User: The target is a mitomycin resistance protein from Cyanophyceae, possibly just one domain: MQKPLNEVKKLEDLPNIGKAISADLRSIGIDSPNQLKLREPLDIFNELASVMWHRHDPCLLDSLISAKRFLNGEAAQPWWHYTDERRILLKSYAKEKRNIEI
The starting binder is a nanobody: QVQLVESGGGSVQAGGSLRLSCAASGQTSDLLEVGWFRQAPGKEREGVAALFILIGKTYYADSVKGRFTVSLDNAKNTVYLQMNSLKPEDTALYYCAAQDIDSTTRRPPDGMDYWGQGTQVTVSA

A model of the two together, with the target as the first chain:
């Protein structure tokens, strides 16, 4: 079902990254797995808000974390495996932004 | 858990203005997005405006750009929708909705974690 890492060529080959998410990623200039790998999942998540509007939900960040970890050699996992990591990441980010008052 | 309560709806003549309020209570520090939606009779509910709290950006439906403005009062935990130059086509039940950082469910478009009860806006010709 999941292609092995050495056979991944396009965004849709990544775990938890389907056609819809791939199209959104391309609209912000992420056209390939290598480009996704070079970006922080939180930064991609925040950029996607402008194109996704109300389709933008926090589980998207789970999928982005999953894809990056797979590209770094970890086993493919369902997106919900990363929900606790996403909660920590977003709560830390929210705390940082509140301290800046912007 | 977050509760949302809208207020400020009413009747106004075309060209007029209204300010809607969405007061949030509970774990409001966990909100990612607050949005305004509306539903006219016989139509699908549509997104009107969004405030992405963590990045501080606002977005608007094309039909309301330049007329509607979203703002946030952090001290009151209240999001406002300022509606200017109102048209009869803006007549709808307006909902405030919010997305939680802690959501564990993938949702369809316009799927928000918390919804208010709605406030009616009626714009007469």
């Amino acid at each position: 079902m999941q292609k092995p890492l050495n056979e991944v060529k396009k965004l849709e080959d990544l775990p938890n990254i389907g056609k819809a998410i791939s199209a959104d990623l391309r609209s912000i200039g992420i056209d390939s797995p290598n480009q996704l790998k070079l970006r922080e999942p939180l930064d991609i998540f925040n950029e996607l808000a402008s194109v996704m509007w109300h389709r933008h939900d926090p589980c998207l960040l789970d999928s982005l974390i999953s894809a990056k970890r797979f590209l770094n050699g970890e086993a493919a996992q369902p997106w919900w495996h990363y929900t606790d990591e996403r909660r920590i990441l977003l709560k830390s980010y929210a705390k940082e932004k509140r301290n800046i008052e912007i | 858990q977050v509760q949302l309560v809208e207020s400020g709806g009413g009747s106004v003549q075309a060209g007029g203005s209204l300010r809607l309020s969405c007061a949030a209570s509970g774990q409001t520090s966990d909100l990612l997005e607050v949005g305004w939606f509306r539903q006219a009779p016989g139509k699908e509910r549509e997104g009107v405006a969004a405030l992405f709290i963590l990045i501080g950006k606002t977005y608007y439906a094309d039909s309301v750009k330049g007329r509607f403005t979203v703002s946030l009062d952090n001290a009151k935990n209240t999001v406002y929708l300022q509606m200017n130059s109102l048209k009869p086509e803006d007549t709808a039940l307006y909902y405030c909705a919010a997305q939680d950082i802690d959501s564990t469910t993938r949702r369809p478009p316009d799927g928000m974690d918390y919804w208010g009860q709605g406030t009616q806006v009626t714009v007469s010709a």
How does it sit?

Advisor: Its CDR1 and CDR2 loops cover the target's F45 to P58 stretch, with binder L54 reaching target Y93 and A94. CDR3 extends to target C59, W79 and the helix carrying R86, R87 and K91. Numbering is sequential along each chain, with no antibody scheme. All structures and binding changes here are computed, and none is confirmed by measurement.

User: Is there any binding benefit from E33W in the binder?

Advisor: Yes, a predicted benefit, and it carries forward. The CDR1 glutamate only hydrogen-bonds to target H54. Tryptophan instead packs against A49, W53 and H56 and hydrogen-bonds to H56, so this patch seems to suit a broad ring with a donor.

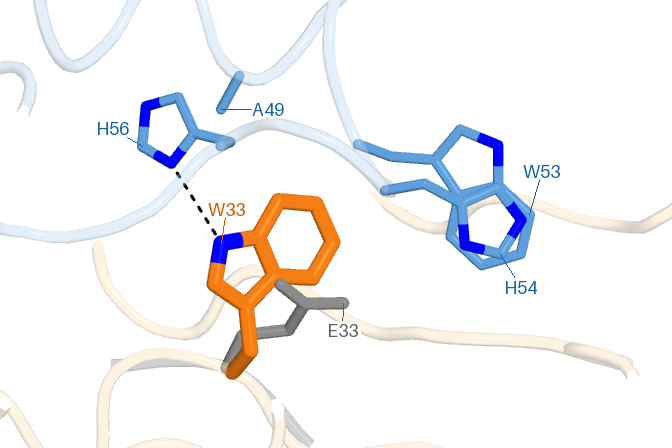
E33W beside target A49, W53, H54 and H56, with the old side chain gray, the new one orange and target residues blue. Each close-up shows one of several predicted models, with close polar atoms joined by dashes; the description keeps to bonds found in a majority of the models.

User: If A50I+K57H+R106Y were added, would binding suffer?

Advisor: Yes, it is predicted to suffer. Y106 keeps arginine's contacts with target C59 and W79, while H57 loses a faint touch on target S50. The larger I50 reaches target H54, but binder W33 loses target A49 and W53, suggesting crowding.

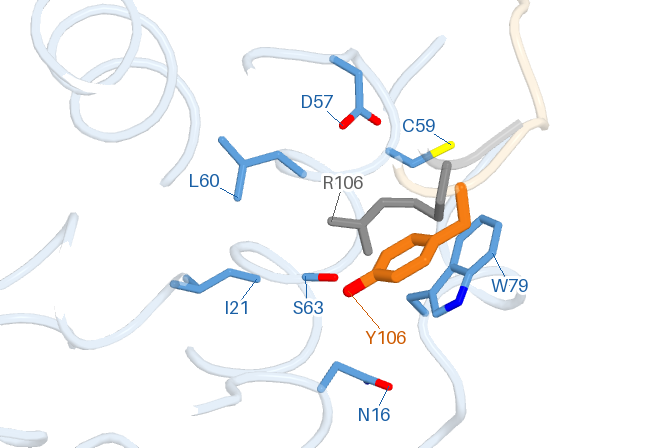
R106Y near target D57, C59, S63 and W79.

User: Tighter or looser after I55A?

Advisor: Looser, by prediction. This CDR2 isoleucine rests against target N46, and alanine makes no steady contact. It is probably too short to cover that surface.

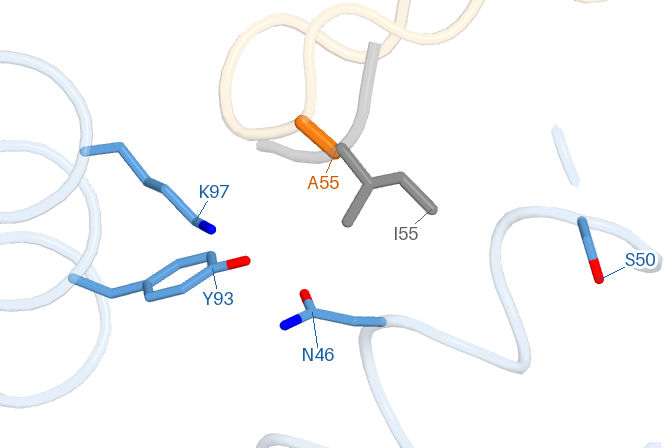
I55A near target N46, S50, Y93 and K97.

User: Does F52Y bring any benefit?

Advisor: No predicted benefit or harm, so it is set aside. Tyrosine keeps this CDR2 ring against target N46, A49 and H56, adding a hydrogen bond to N46 but losing F45. The trade appears even.

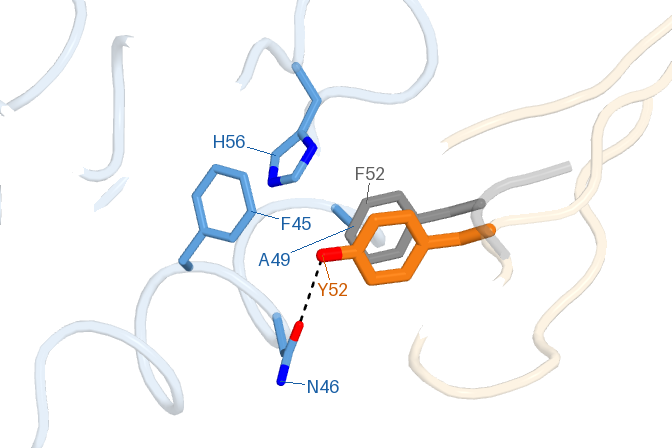
F52Y among target F45, N46, A49 and H56.

User: Would binding suffer with F52R?

Advisor: Yes, in the model it would. Arginine also hydrogen-bonds to target N46 but gives up the ring's packing, and binder W33 loses its bond to target H56. A polar contact apparently cannot replace the aromatic face.

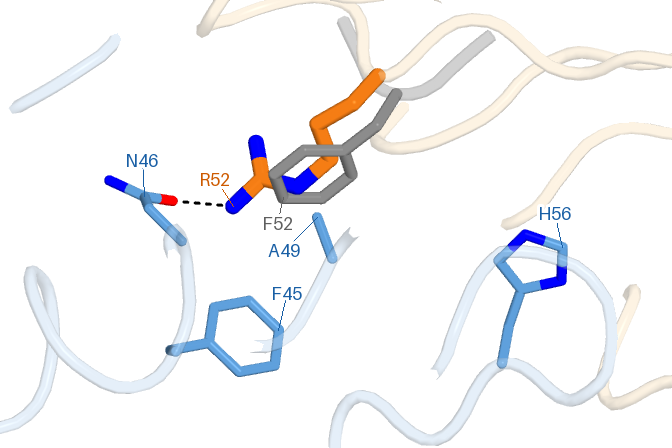
F52R among target F45, N46, A49 and H56.

User: Is binding tighter or looser with L54V?

Advisor: It is predicted to be looser. Leucine in CDR2 lies against target Y93 and A94, with a backbone hydrogen bond to K97. Valine retains only Y93, so leucine's extra reach probably matters.

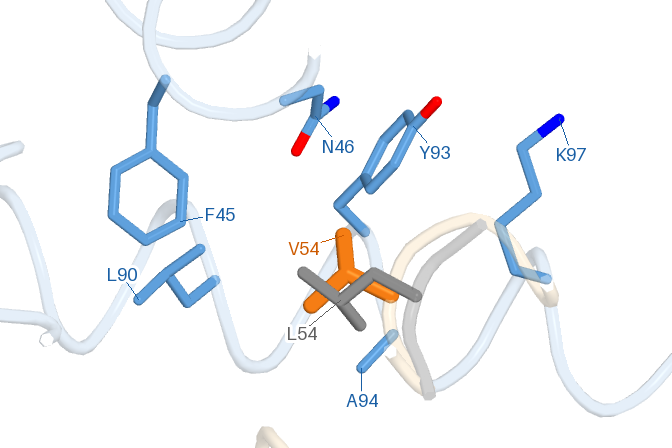
L54V near target Y93, A94 and K97.

User: Any benefit from L32F+L54Y+T104I?

Advisor: None, it is a large predicted liability. F32 adds target H56 and D57, Y54 adds F45 and a hydrogen bond to N46, and I104 stays marginal. However, binder W33 loses target A49, W53 and its H56 bond. The added bulk may displace the tryptophan.

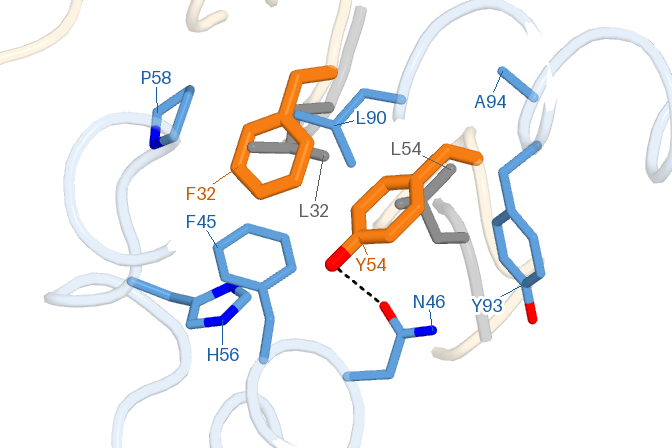
L54Y and L32F near target F45, N46, H56, P58 and Y93.

User: If F52Y+Q99R were made, would binding suffer?

Advisor: No, predicted binding improves, and both mutations join E33W in the best design so far. Glutamine 99 in CDR3 packs on target D57 and P58. Arginine keeps those and hydrogen-bonds to the backbone of H54 and H56, while Y52 again bonds to target N46. Since F52Y alone is neutral, the long, donor-rich arginine probably supplies the gain, perhaps with tyrosine's help.

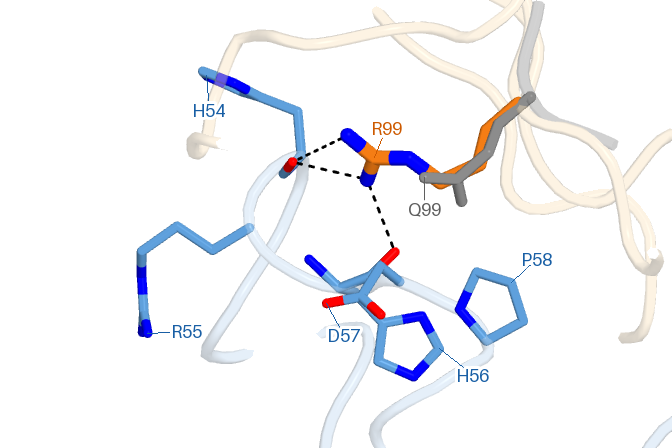
Q99R along target H54, R55, H56, D57 and P58.

User: Tighter or looser after T105I?

Advisor: Neither, really, in the prediction, so threonine stays. Both side chains only graze target C59, leaving little for a more hydrophobic residue to bury.

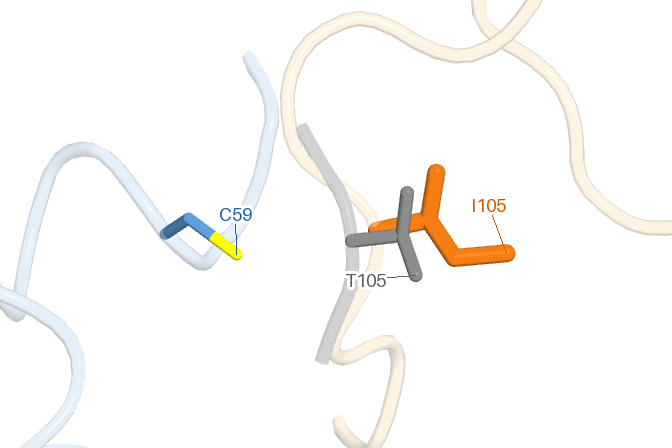
T105I beside target C59.

User: Is anything gained from W33L+I101Q?

Advisor: No, predicted binding falls sharply. L33 merely brushes target W53, giving up tryptophan's packing and hydrogen bonds, and binder Y52 loses target N46. In CDR3, Q101 keeps target R86 and L90 but loses K91. The missing ring is a plausible cause, though it isn't isolated.

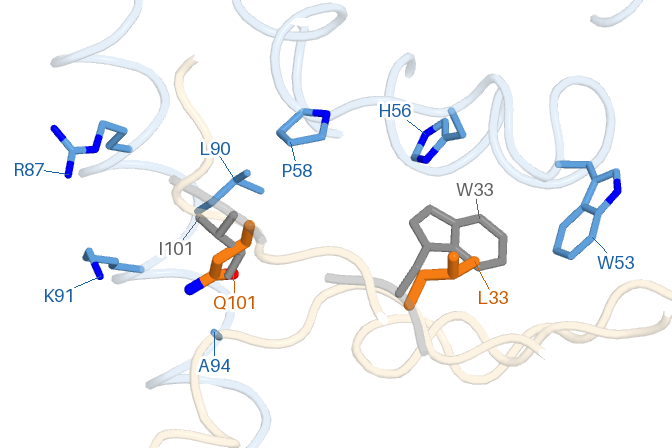
I101Q and W33L near target W53, H56, L90 and K91.

User: Would Y52L+I55Y+R106W hurt binding?

Advisor: Yes, it is expected to. L52 retains only target A49, while Y55 takes over the old tyrosine's contacts. W106 spreads onto target I21, D57 and L60 but loses arginine's hydrogen bonds to C59 and S63. Binder W33 also loses target A49 and a bond to H56, so the wider coverage may not repay the disruption.

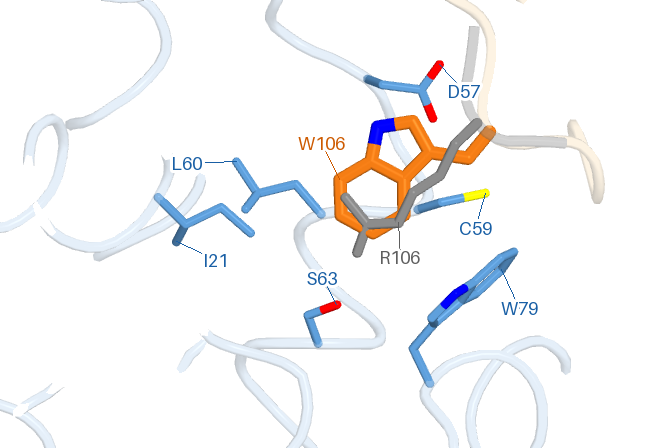
R106W among target I21, C59, L60, S63 and W79.

User: Tighter or looser with W33A+R99Q+D102S?

Advisor: Much looser, the model says. A33 makes no steady contact, Q99 loses the bond to target H54's backbone, and S102 loses aspartate's salt bridges to target R87 and K91. Packing, hydrogen bonding and charge pairing all diminish together, so their shares are unclear.

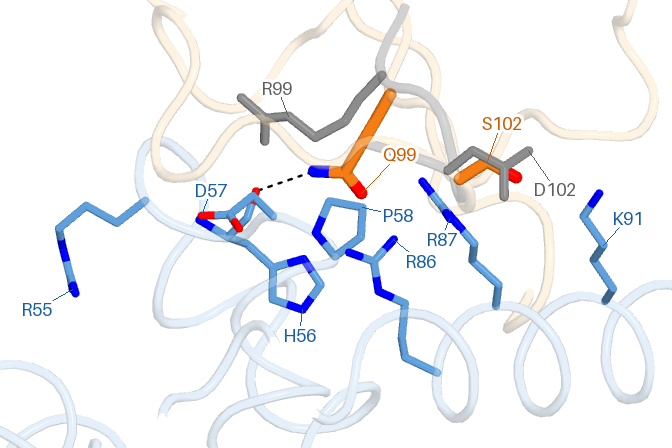
R99Q and D102S near target H56, D57, P58, R87 and K91.

User: Any binding benefit from T28I+I55L+R107S?

Advisor: Yes, a predicted one, and all three enter the best design so far. Position 28 has no steady contact before or after, L55 rests on target N46 as isoleucine does, and S107 just grazes target D57, where arginine has no steady contact. These contacts don't explain the gain.

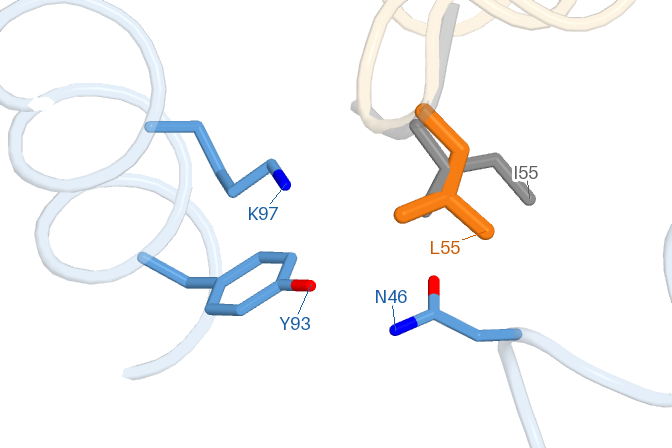
I55L near target N46, Y93 and K97.

User: If W33Y+I101V were made, would binding suffer?

Advisor: Yes, badly, according to the prediction. Y33 touches target W53 and H54 but loses A49 and the hydrogen bonds to H56. V101 keeps its backbone bond to target R86 but no longer reaches L90. Either shortfall could matter, and aromatic character at 33 may not suffice.

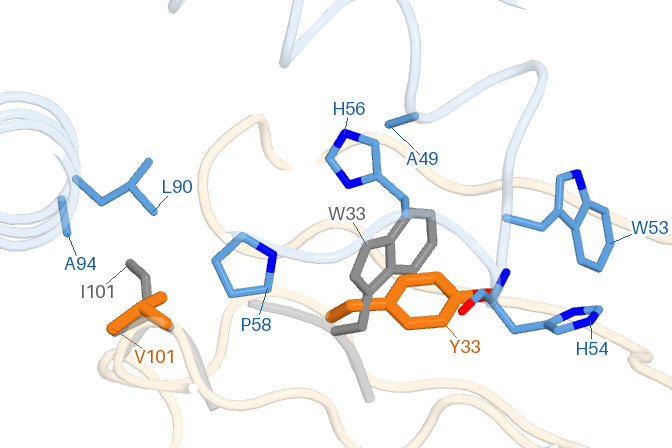
W33Y and I101V near target A49, W53, H54, H56 and L90.

User: Tighter or looser after L32P+L54Q+D102S?

Advisor: Far looser by prediction, with no reliable pose from which to read new contacts. The mutations replace the leucines covering target F45, P58, Y93 and A94 and remove the charge facing R87 and K91. Proline might also distort CDR1.

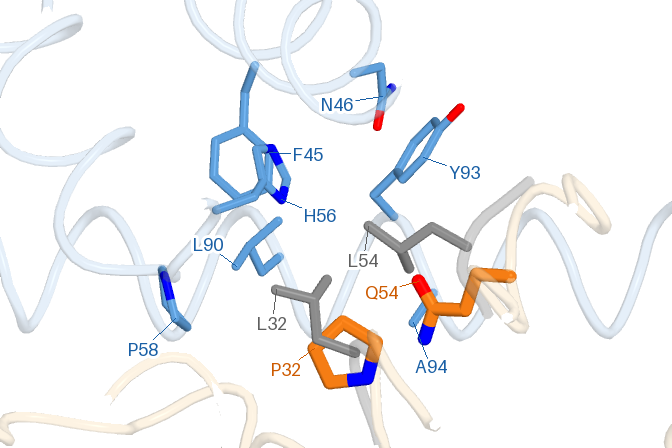
L54Q and L32P, laid onto the earlier design's pose, near target F45, P58, Y93 and A94.

User: Does L32F+I101L+D102F offer any benefit?

Advisor: None, the predicted loss is large. F32 again adds target H56 and D57, and L101 matches isoleucine's contacts. F102 still lies against target R87 and K91 but cannot form salt bridges. Lost charge pairing is a likely contributor, though bulk at 32 may also cost.

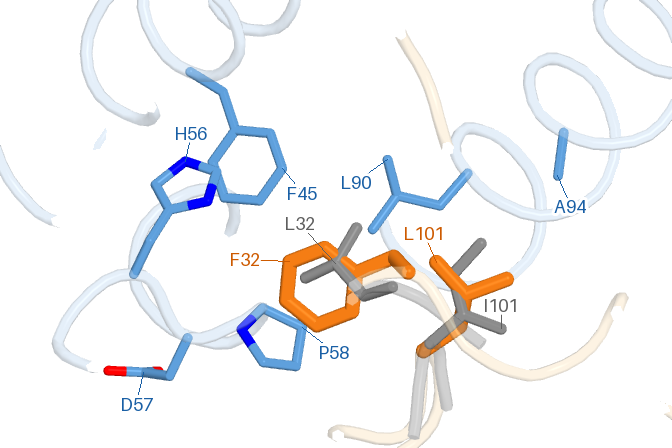
L32F and I101L near target F45, H56, D57, P58 and L90.

User: Would binding suffer from Y59Q+R106S?

Advisor: Yes, the model has it weakening. In CDR2, Q59 keeps target W53 and trades packing on S50 for a hydrogen bond to its backbone. S106 loses target C59 and W79 and only skims D57. The smaller side chains probably leave too much uncovered.

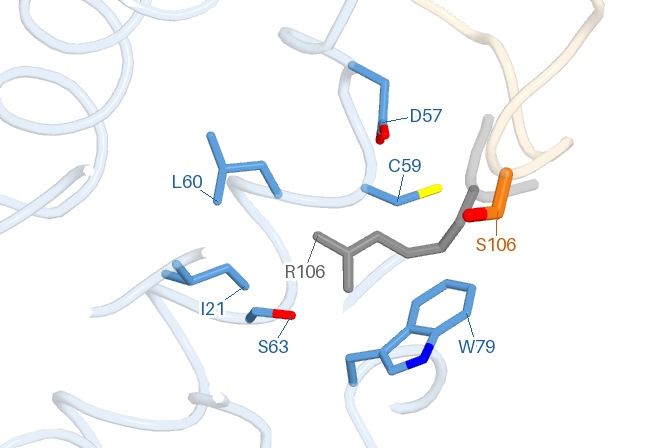
R106S near target D57, C59 and W79.

User: Tighter or looser with Y52R+L55R+S103D?

Advisor: Predicted binding is much looser, and the model finds no dependable pose. Charges replace the residues covering target N46, A49 and H56, and the serine against P58. Burying charge there may be costly, but without a pose that is speculation.

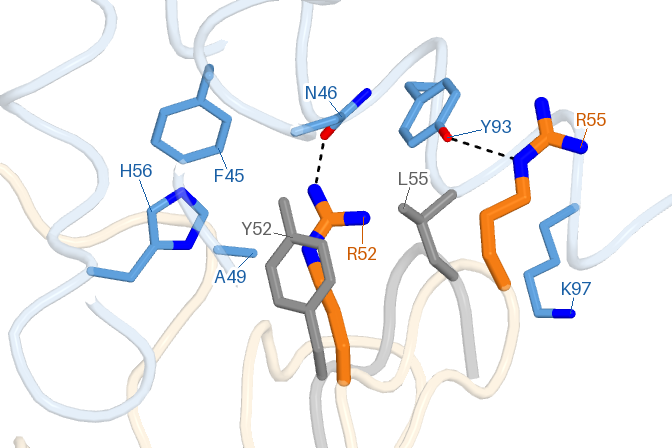
Y52R and L55R near target N46, A49, H56 and Y93.

User: Is there a benefit from Y52F+L55F?

Advisor: No, it is a large predicted liability. F52 loses target N46, while F55 spreads onto L42, F45 and Y93. Binder W33 loses target A49 and a bond to H56. Phenylalanine and tyrosine at 52 are comparable in the earlier background, which points tentatively to bulk at 55.

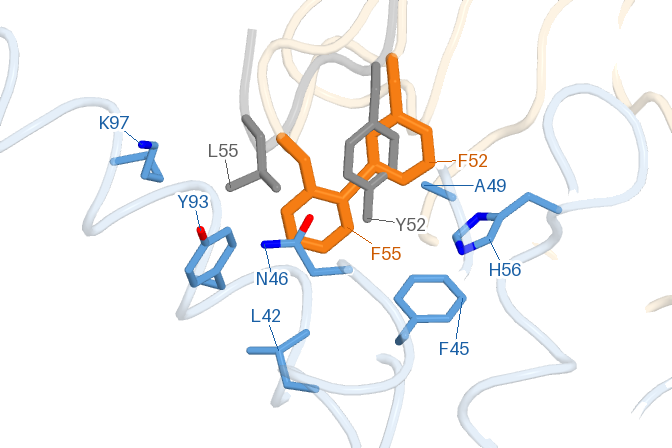
L55F and Y52F near target L42, F45, N46, H56 and Y93.

User: Which design is best overall, and what does this target want?

Advisor: It is T28I+E33W+F52Y+I55L+Q99R+R107S, with a confidently modelled interface and far better predicted binding than the start: QVQLVESGGGSVQAGGSLRLSCAASGQISDLLWVGWFRQAPGKEREGVAALYILLGKTYYADSVKGRFTVSLDNAKNTVYLQMNSLKPEDTALYYCAARDIDSTTRSPPDGMDYWGQGTQVTVSA

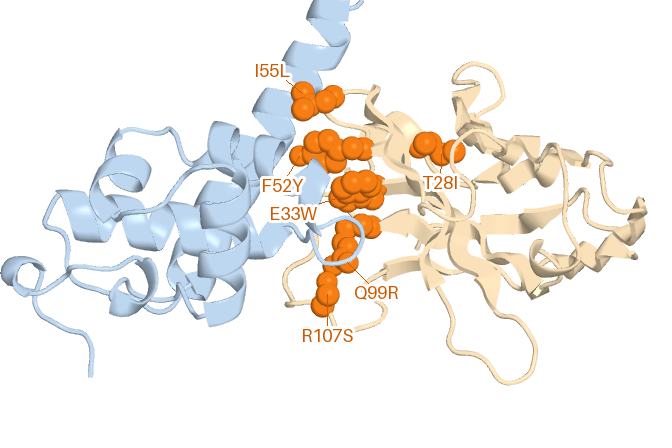
The final complex, with the target pale blue, the binder pale orange and side chains that differ from the start as orange spheres.

The predictions favor a binder anchored on the target's A49 to P58 stretch, with tryptophan at 33 against W53 and H56, an aromatic ring at 52 beside N46 and A49, and arginine at 99 bonding to the loop's backbone. Medium aliphatic side chains suit the surrounding positions, with leucine at 54 on target Y93 and A94, and leucine or isoleucine at 55 on target N46.

On evidence from combined mutations only, they also favor keeping binder L32 on target F45 and P58, Y59 on target W53, I101 on target L90, D102 paired with target R87 and K91, and R106 on target C59 and W79.

They argue against shortening 54 or 55, putting arginine at 52, or removing the acid at 102. Larger rings at 32, 54 or 55 appear only in mutants predicted to bind worse, often with binder W33's contacts disturbed, so extra contacts seem a poor trade for unsettling that tryptophan.